Designing a minibinder against an ArsR family transcriptional regulator

The target was an ArsR family transcriptional regulator from Rhizobiaceae.

Target sequence: MNETQAMKAAAGIQAISNAVRIRMIQIMLQGELQVGDLAAKVGLSQSATSQHLQKFKRAGLLVQRKDKQWRYCAIEPKRVEILKRLISAGEERVTASPRTPAQA

Starting binder: QSESELLARKYGEKGLDELFEFVRSFGGEKEIIEGLKLLRNIYKSEAKKSKKRIKENKKASEEDRKYQARLEKNLKKVEKYLKAAEKKEKKEKQ

Here is the predicted structure of the unmutated complex.
Amino acid sequence: MNETQAMKAAAGIQAISNAVRIRMIQIMLQGELQVGDLAAKVGLSQSATSQHLQKFKRAGLLVQRKDKQWRYCAIEPKRVEILKRLISAGEERVTASPRTPAQA
Amino acid sequence: QSESELLARKYGEKGLDELFEFVRSFGGEKEIIEGLKLLRNIYKSEAKKSKKRIKENKKASEEDRKYQARLEKNLKKVEKYLKAAEKKEKKEKQ
């Protein structure tokens, strides 16, 4: 076991300590997608999105794949279940004004 | 606002066990210890800031006091997990 592996838990905590990165996790848990599509969904430039993705990569939460000129990103398969539970457990405990969809 | 405050508010009493499992999922006793130390520092720092705000604010709300109490409870829980992890690592090195 090397020094890089010894630091991944701290990197993991850092990765989930940002609101934009939480949204990125939620999006990537829906399935693999192109980096450009992720950037559009979170309202950031591709450069800014790549900087956030680097934080996931350092923590071992991200897999990336190239298909010709297309770059894809996804949650590391071994991390999917723990991240799903973590995201669910981290929901705001705000019950004063529940967010309902627009009244249909 | 800060990453530390966001984490402390997002993973209060109900979510802390899942946050511990997330830390443990990285494996390795040193990894777990370093992650738990970071969590301890986060909750300790946030509890200190919250306590100072309450002391300096004559109109501390019920919500402020509940948040302070939650931070201190979570800090104690993280310290318990950290001590257990450090004990396990020490035993394994023997």
């Amino acid at each position: 076991m090397n020094e890089t592996q010894a630091m991944k838990a701290a990197a993991g905590i850092q990765a989930i300590s940002n609101a934009v990165r939480i949204r990125m996790i939620q999006i990537m848990l829906q399935g693999e997608l192109q980096v450009g599509d992720l950037a559009a969904k979170v309202g950031l430039s591709q450069s800014a999105t790549s900087q956030h993705l680097q934080k996931f990569k350092r923590a071992g939460l991200l897999v990336q794949r190239k298909d010709k000129q297309w770059r894809y990103c996804a949650i590391e398969p071994k991390r999917v279940e723990i991240l799903k539970r973590l995201i669910s457990a981290g929901e705001e405990r705000v019950t004063a004004s529940p967010r309902t969809p627009a009244q249909a | 606002q800060s990453e530390s405050e966001l984490l402390a508010r997002k993973y209060g009493e109900k979510g802390l066990d899942e946050l511990f499992e997330f830390v443990r999922s990285f494996g390795g006793e040193k990894e777990i210890i370093e992650g738990l130390k970071l969590l301890r520092n986060i909750y300790k720092s946030e509890a200190k800031k919250s306590k100072k705000r309450i002391k300096e604010n004559k109109k501390a709300s019920e919500e402020d006091r509940k948040y302070q109490a939650r931070l201190e409870k979570n800090l104690k829980k993280v310290e318990k997990y950290l001590k257990a992890a450090e004990k396990k690592e020490k035993k394994e090195k023997q």

All structures and binding effects here are computed predictions, not measurements.

1. From what the model said, the binder replacements A8->V/K14->N likely enhanced binding. Position 8 had no lasting contact with the target in either form, and N14 only grazed target A89. Binder E18 even lost its salt bridge to target R85, so the contacts did not explain the gain. This mutant became the working design.

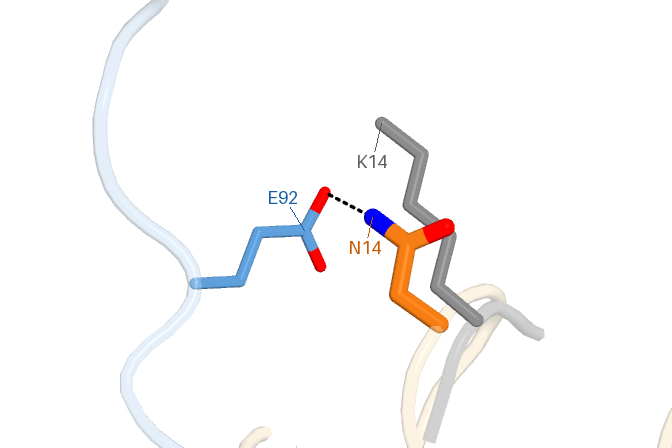
K14->N with target E92, showing the old side chain in gray, the new one in orange and the target in blue. In every panel, a dashed line is a polar contact in that particular model; only those that persist from model to model count as bonds in the text.

2. In the E3->M/Y11->I/E18->L mutant, predicted recognition of the target was far poorer. Binder E3 had made a hydrogen bond to target N18 and a salt bridge to target R21; methionine stayed nearby but made neither. Binder Y11 had hydrogen-bonded to the backbone of target L86, whereas isoleucine, which has no hydroxyl, merely brushed that region. Binder L18 rested against target R85 and L86. The lost polar bonds were plausible causes, and the working design stayed unchanged.

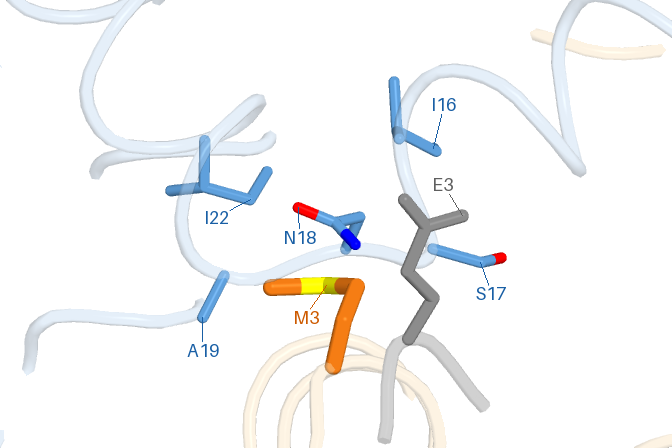
E3->M near target S17, N18 and A19, with the old binder overlaid on the new pose.

3. Once E3->Y/S25->M/F26->V was introduced, the design became a much weaker binder in the prediction. Y3 kept only the contact with target S17. M25 retained a backbone hydrogen bond to target R79 and reached target I82, but lost the bond made by the serine side chain. F26 had spanned target K8, A9, G12 and R79, of which the small valine reached only K8. Any of these losses could have mattered, and the mutant was dropped.

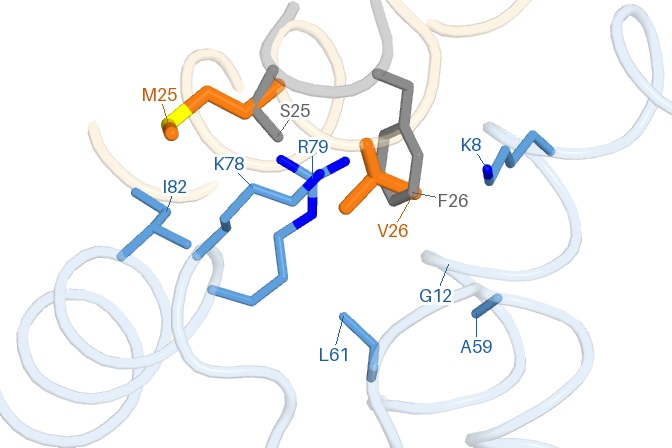
F26->V and S25->M with target K8, G12, R79 and I82.

4. According to the model, F26->L/K30->R likely diminished binding. Leucine preserved the hydrophobic character of binder position 26 but contacted only target A9, while R30 made a glancing contact with target N2. This suggested that a broad, flat ring covered the patch better than a branched side chain. Neither replacement was kept.

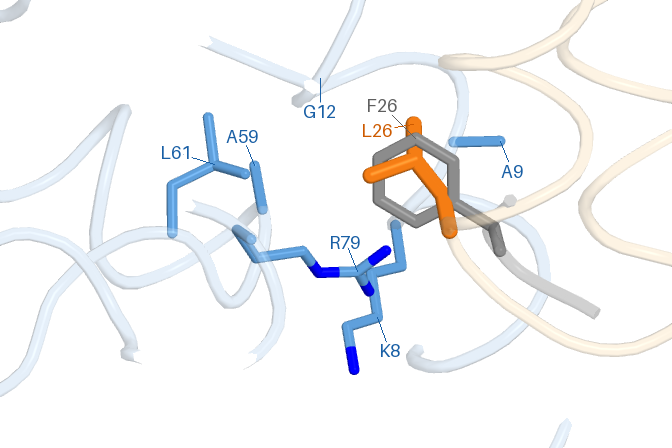
F26->L with target K8, A9, G12 and R79.

5. For the L7->Y/L38->V mutant, computed recognition was much poorer. Binder L7 had lain against the hydrophobic target I16, and the larger, more polar tyrosine met target S17 instead. Binder V38 still contacted target A10 and I13 and added Q14. Losing the leucine–isoleucine pairing seemed the likelier cause, although neither replacement was tested alone. The working design kept both leucines.

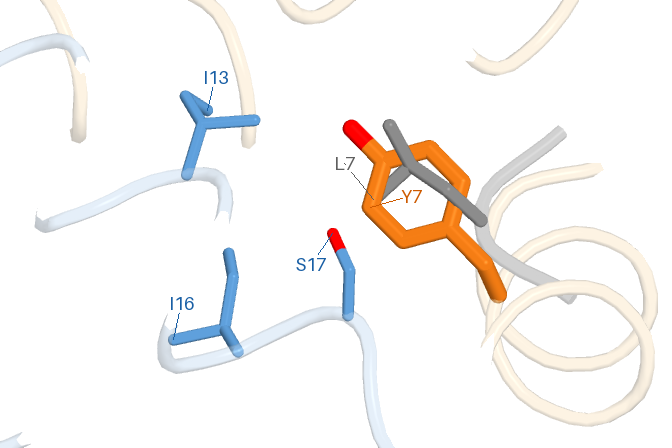
L7->Y with target I13, I16 and S17.

6. With E3->L/L6->K/E34->A in place, the design was predicted to bind far more weakly. L3 still lay against target S17 and N18 but could form neither the hydrogen bond nor the salt bridge. K6 put a charge where leucine had covered target A19, and scarcely reached that residue. A34 exchanged contact with target M7 for a faint one with target A6. The mutant was discarded.

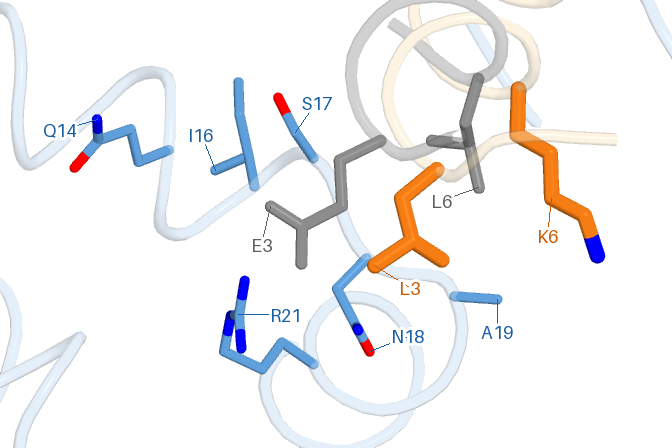
E3->L and L6->K with target S17, N18, A19 and R21.

7. The model indicated that K10->G/E34->A likely reduced binding. Binder K10 had rested on target I22 and G90, a reminder that lysine offers a long hydrocarbon stem as well as a charge. Glycine only skimmed the target around G90, and it also tends to destabilize helices. A34 again lost contact with target M7, so either position could have contributed. Both replacements were left behind.

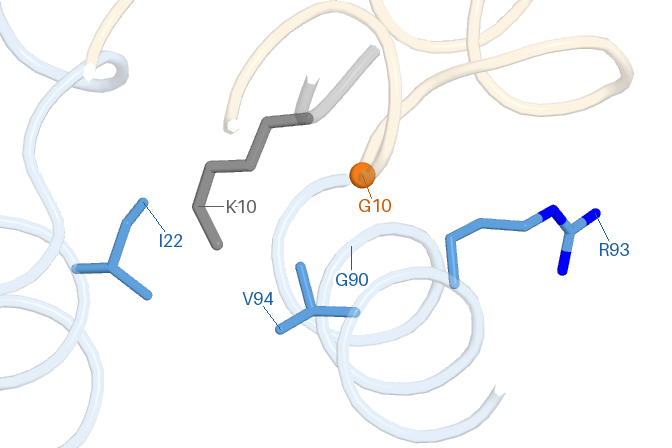
K10->G with target I22, G90, R93 and V94.

8. In the E3->N/S25->K mutant, modelled recognition was far poorer. The binder could not be placed reliably, so there were no new contacts to interpret. On chemical grounds, asparagine removed the charge that had paired with target R21, while lysine may have been repelled by target R79, the former partner of binder S25. The working design stood.

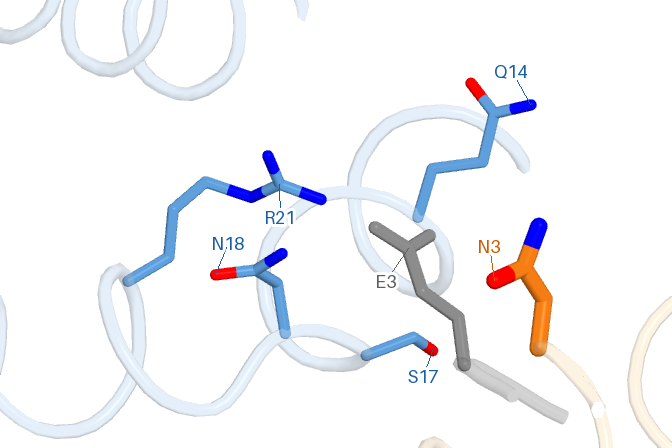
E3->N with target S17, N18 and R21, the mutant overlaid on the earlier design's pose.

9. After F22->Y/S25->E/E34->I, the design became a much weaker predicted binder. Its placement was again uncertain. Binder F22 had occupied a hydrophobic pocket formed by target G12, I16, L61, I82, L83 and L86, where burying a tyrosine hydroxyl could be costly. Glutamate at position 25 might have seemed a natural partner for target R79, but no benefit was evident in this combination, which was set aside.

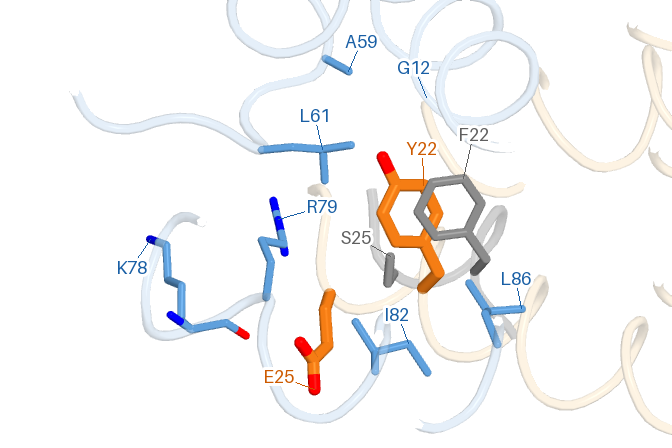
F22->Y and S25->E with target L61, R79, I82 and L86.

10. By the model's account, G27->E/E34->I/L38->M likely strengthened binding. E27 had no persistent target contact, I34 lightly touched target A6 and A10, and M38 covered target A10 and I13 as leucine had. Binder E31 gained hydrogen bonds to the backbone of target A6, M7 and A9, while binder F26 lost contact with target G12. The new hydrophobic side chains may have seated the binder's third helix better, though no single replacement could be credited. All three entered the working design.

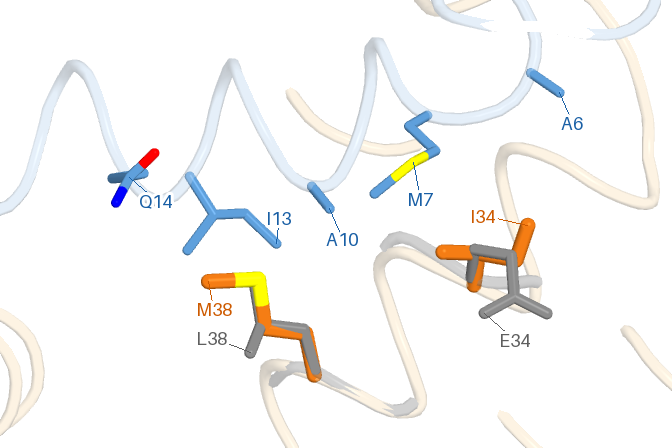
L38->M and E34->I with target A6, M7, A10 and I13.

11. In the K10->A/I34->A/E46->R mutant, predicted recognition was poorer. Binder A10 hardly reached target G90, A34 contacted target M7, and position 46 remained outside the interface. Binder E31 lost its hold on target A6, although binder E18 regained its salt bridge with target R85. Because alanine favors helices, lost side-chain contact offered a better shared explanation for this result and mutant 7 than flexibility did, but both also carried A34. Nothing was carried forward.

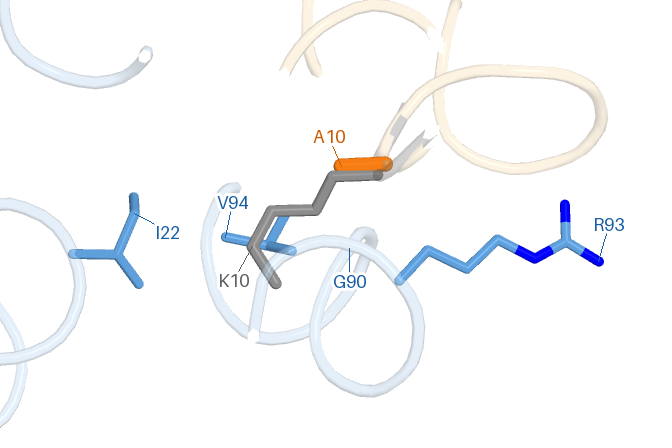
K10->A with target I22, G90, R93 and V94.

12. Once F26->Y/E31->W was introduced, the design was expected to bind much more weakly. E31 had hydrogen-bonded to the target backbone from A6 to A9, near the start of a helix, where free amide groups suit a carboxylate. Tryptophan lay against target A6 and K8 without those bonds. Y26 gained a hydrogen bond to the backbone of target A59, yet binder Y11 lost its bond to target L86. The added bulk may have disturbed the wider fit, and the mutant was dropped.

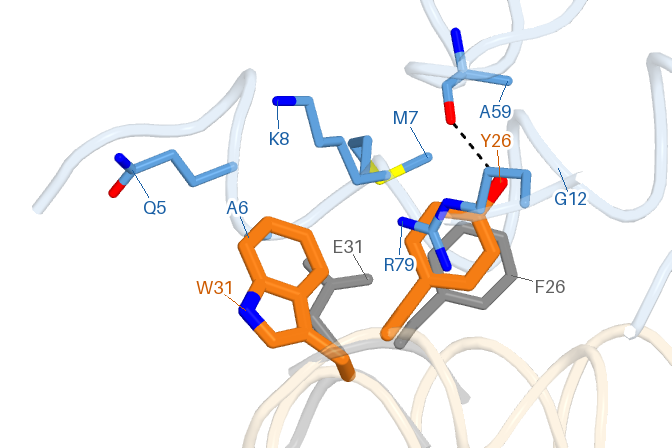
E31->W and F26->Y with target A6, K8, A59 and R79.

13. From what the model said, E21->S/E31->G likely diminished binding greatly. Binder position 21 only grazed target I82 before and after. G31 lost the glutamate's hydrogen bonds, binder F26 slid from target K8 and R79 toward G12 and I13, and binder V23 lost contact with target I13. Glycine and serine both favor helices less than glutamate does, so looser binder helices were one possible cause. Neither was retained.

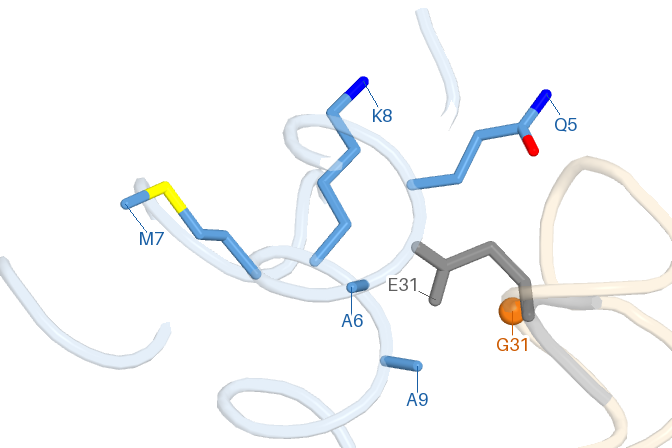
E31->G with target Q5 through A9.

14. For the E3->A/K10->L/Y11->Q mutant, computed recognition was far poorer. The binder settled in a different position, with A3 no longer engaging the target. L10 contacted target L86 instead of G90, and Q11 gave up the tyrosine's packing and hydrogen bond at target L86. Weakening both ends of the first helix may have allowed the movement. The working design was unchanged.

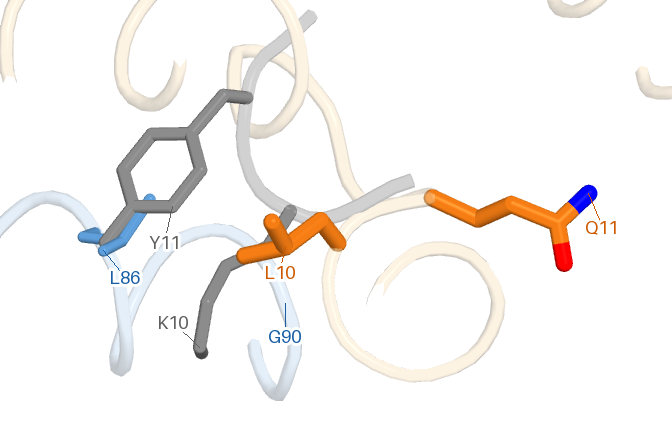
Y11->Q and K10->L with target L86 and G90, the old binder overlaid on the new pose.

15. With E3->L/N14->I/F26->W, the design became a much weaker binder in the model. L3 lacked the polar bonds to target N18 and R21, I14 reached target I22 and L86, and W26 left target K8 and R79 to lie on A9, G12 and I13. The binder moved, and its L7 lost target I16 while its Y11 lost the bond to target L86. New hydrophobic contacts apparently did not compensate for the original arrangement, and the mutant was discarded.

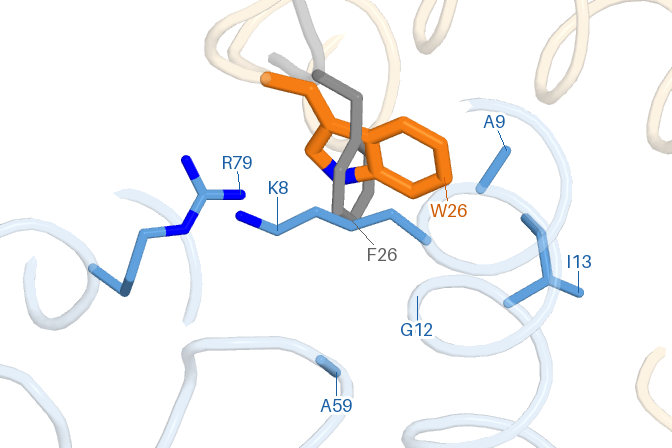
F26->W with target K8, A9, G12, I13 and R79.

16. The model suggested that Y11->I/F26->Y/K59->D reduced binding sharply. I11 fitted against target I16, I22 and L86 but could not supply the tyrosine's hydrogen bond. Y26 again bonded to the backbone of target A59, while binder S25 lost its backbone bond to target R79. Binder position 59 stayed clear of the target. As in mutant 12, a new hydrogen bond came with losses elsewhere, and no replacement was kept.

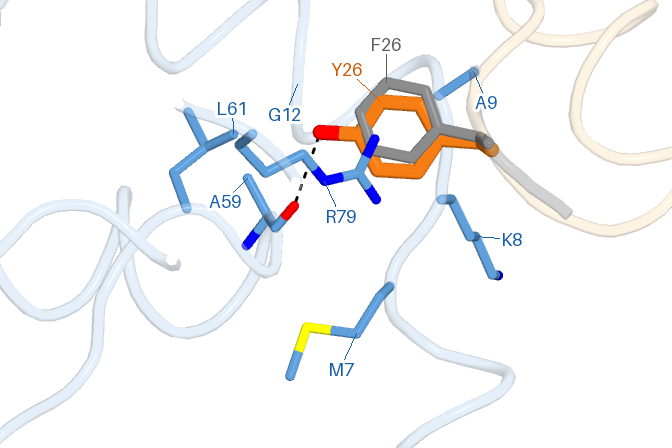
F26->Y with target K8, A9, A59 and R79.

17. In the S4->G/E31->A mutant, predicted recognition was essentially intact. Binder position 4 had no regular target partner in either form. A31 kept contact with target A6 but lost all the glutamate's hydrogen bonds. Gains elsewhere may have compensated: binder E18 paired with target R85, binder I34 met target M7, and binder M38 met target Q14. The E31 bonds thus appeared dispensable, and their loss alone could not explain mutants 12 and 13. With no clear gain, the working design stayed as it was.

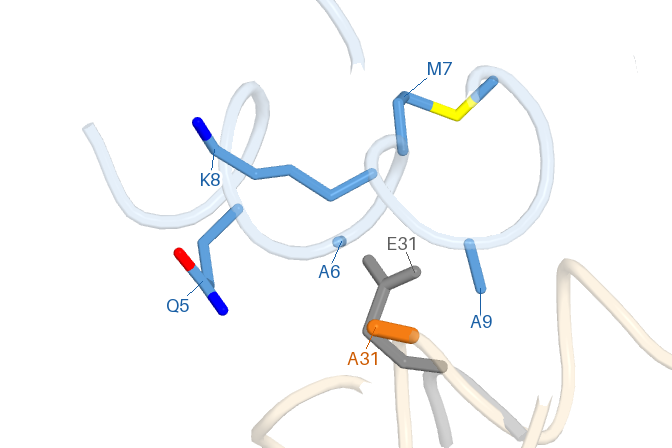
E31->A with target Q5 through A9.

18. Once E3->Q/Y11->I/M38->Q was introduced, the design became a far weaker predicted binder. Glutamine resembles glutamate without the charge, and Q3 kept contact with target S17 but lost the bonds to target N18 and R21. I11 touched target L86 without hydrogen bonding, and Q38 placed a polar side chain against the hydrophobic target A10 and I13. Each was a plausible cost, and none was adopted.

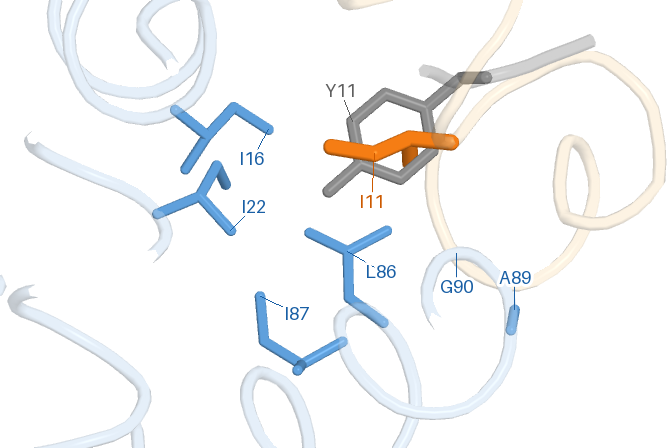
Y11->I with target I16, I22, L86 and G90.

The best design overall was mutant 10, which carried A8->V/K14->N/G27->E/E34->I/L38->M relative to the start. It was predicted to bind better than the starting binder, and its interface was modelled with confidence.

Final binder: QSESELLVRKYGENGLDELFEFVRSFEGEKEIIIGLKMLRNIYKSEAKKSKKRIKENKKASEEDRKYQARLEKNLKKVEKYLKAAEKKEKKEKQ

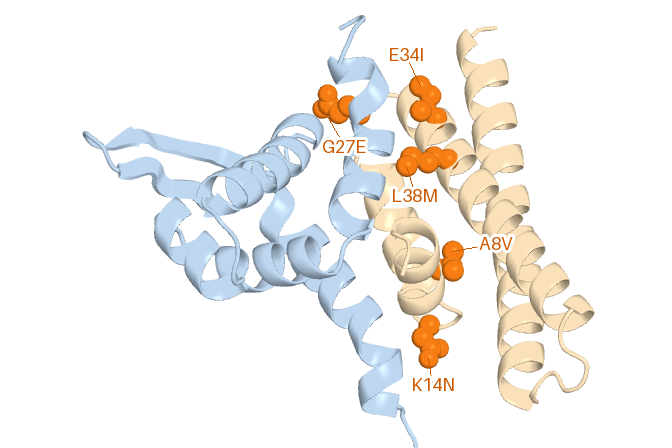
The whole final complex, with the target in pale blue, the binder in pale orange and the side chains that differ from the start as orange spheres.

The predictions favored a hydrophobic center bordered by specific polar contacts, although every mutant combined replacements, so each preference remained an inference. At the center, binder F22 filled the pocket around target I16, L61, I82, L83 and L86. Nonpolar binder side chains surrounded it: L7 on target I16, L6 on target A19, L19 on target L86, and V23, M38 and L39 on target I13.

At the edges, the predictions favored glutamate at binder position 3 for target N18 and R21, tyrosine at 11 for the backbone of target L86, and a small serine at 25 for target R79. Every mutant that altered one of these fared far worse. Phenylalanine was preferred at binder position 26 and lysine at 10, while I34 and M38 were favored together with E27. Position 31 accepted glutamate or alanine.

The changes to avoid in the binder, by these predictions, were removing the charge at 3, putting tyrosine at 7 or 22, shrinking or enlarging F26, shortening K10, and placing glycine or tryptophan at 31.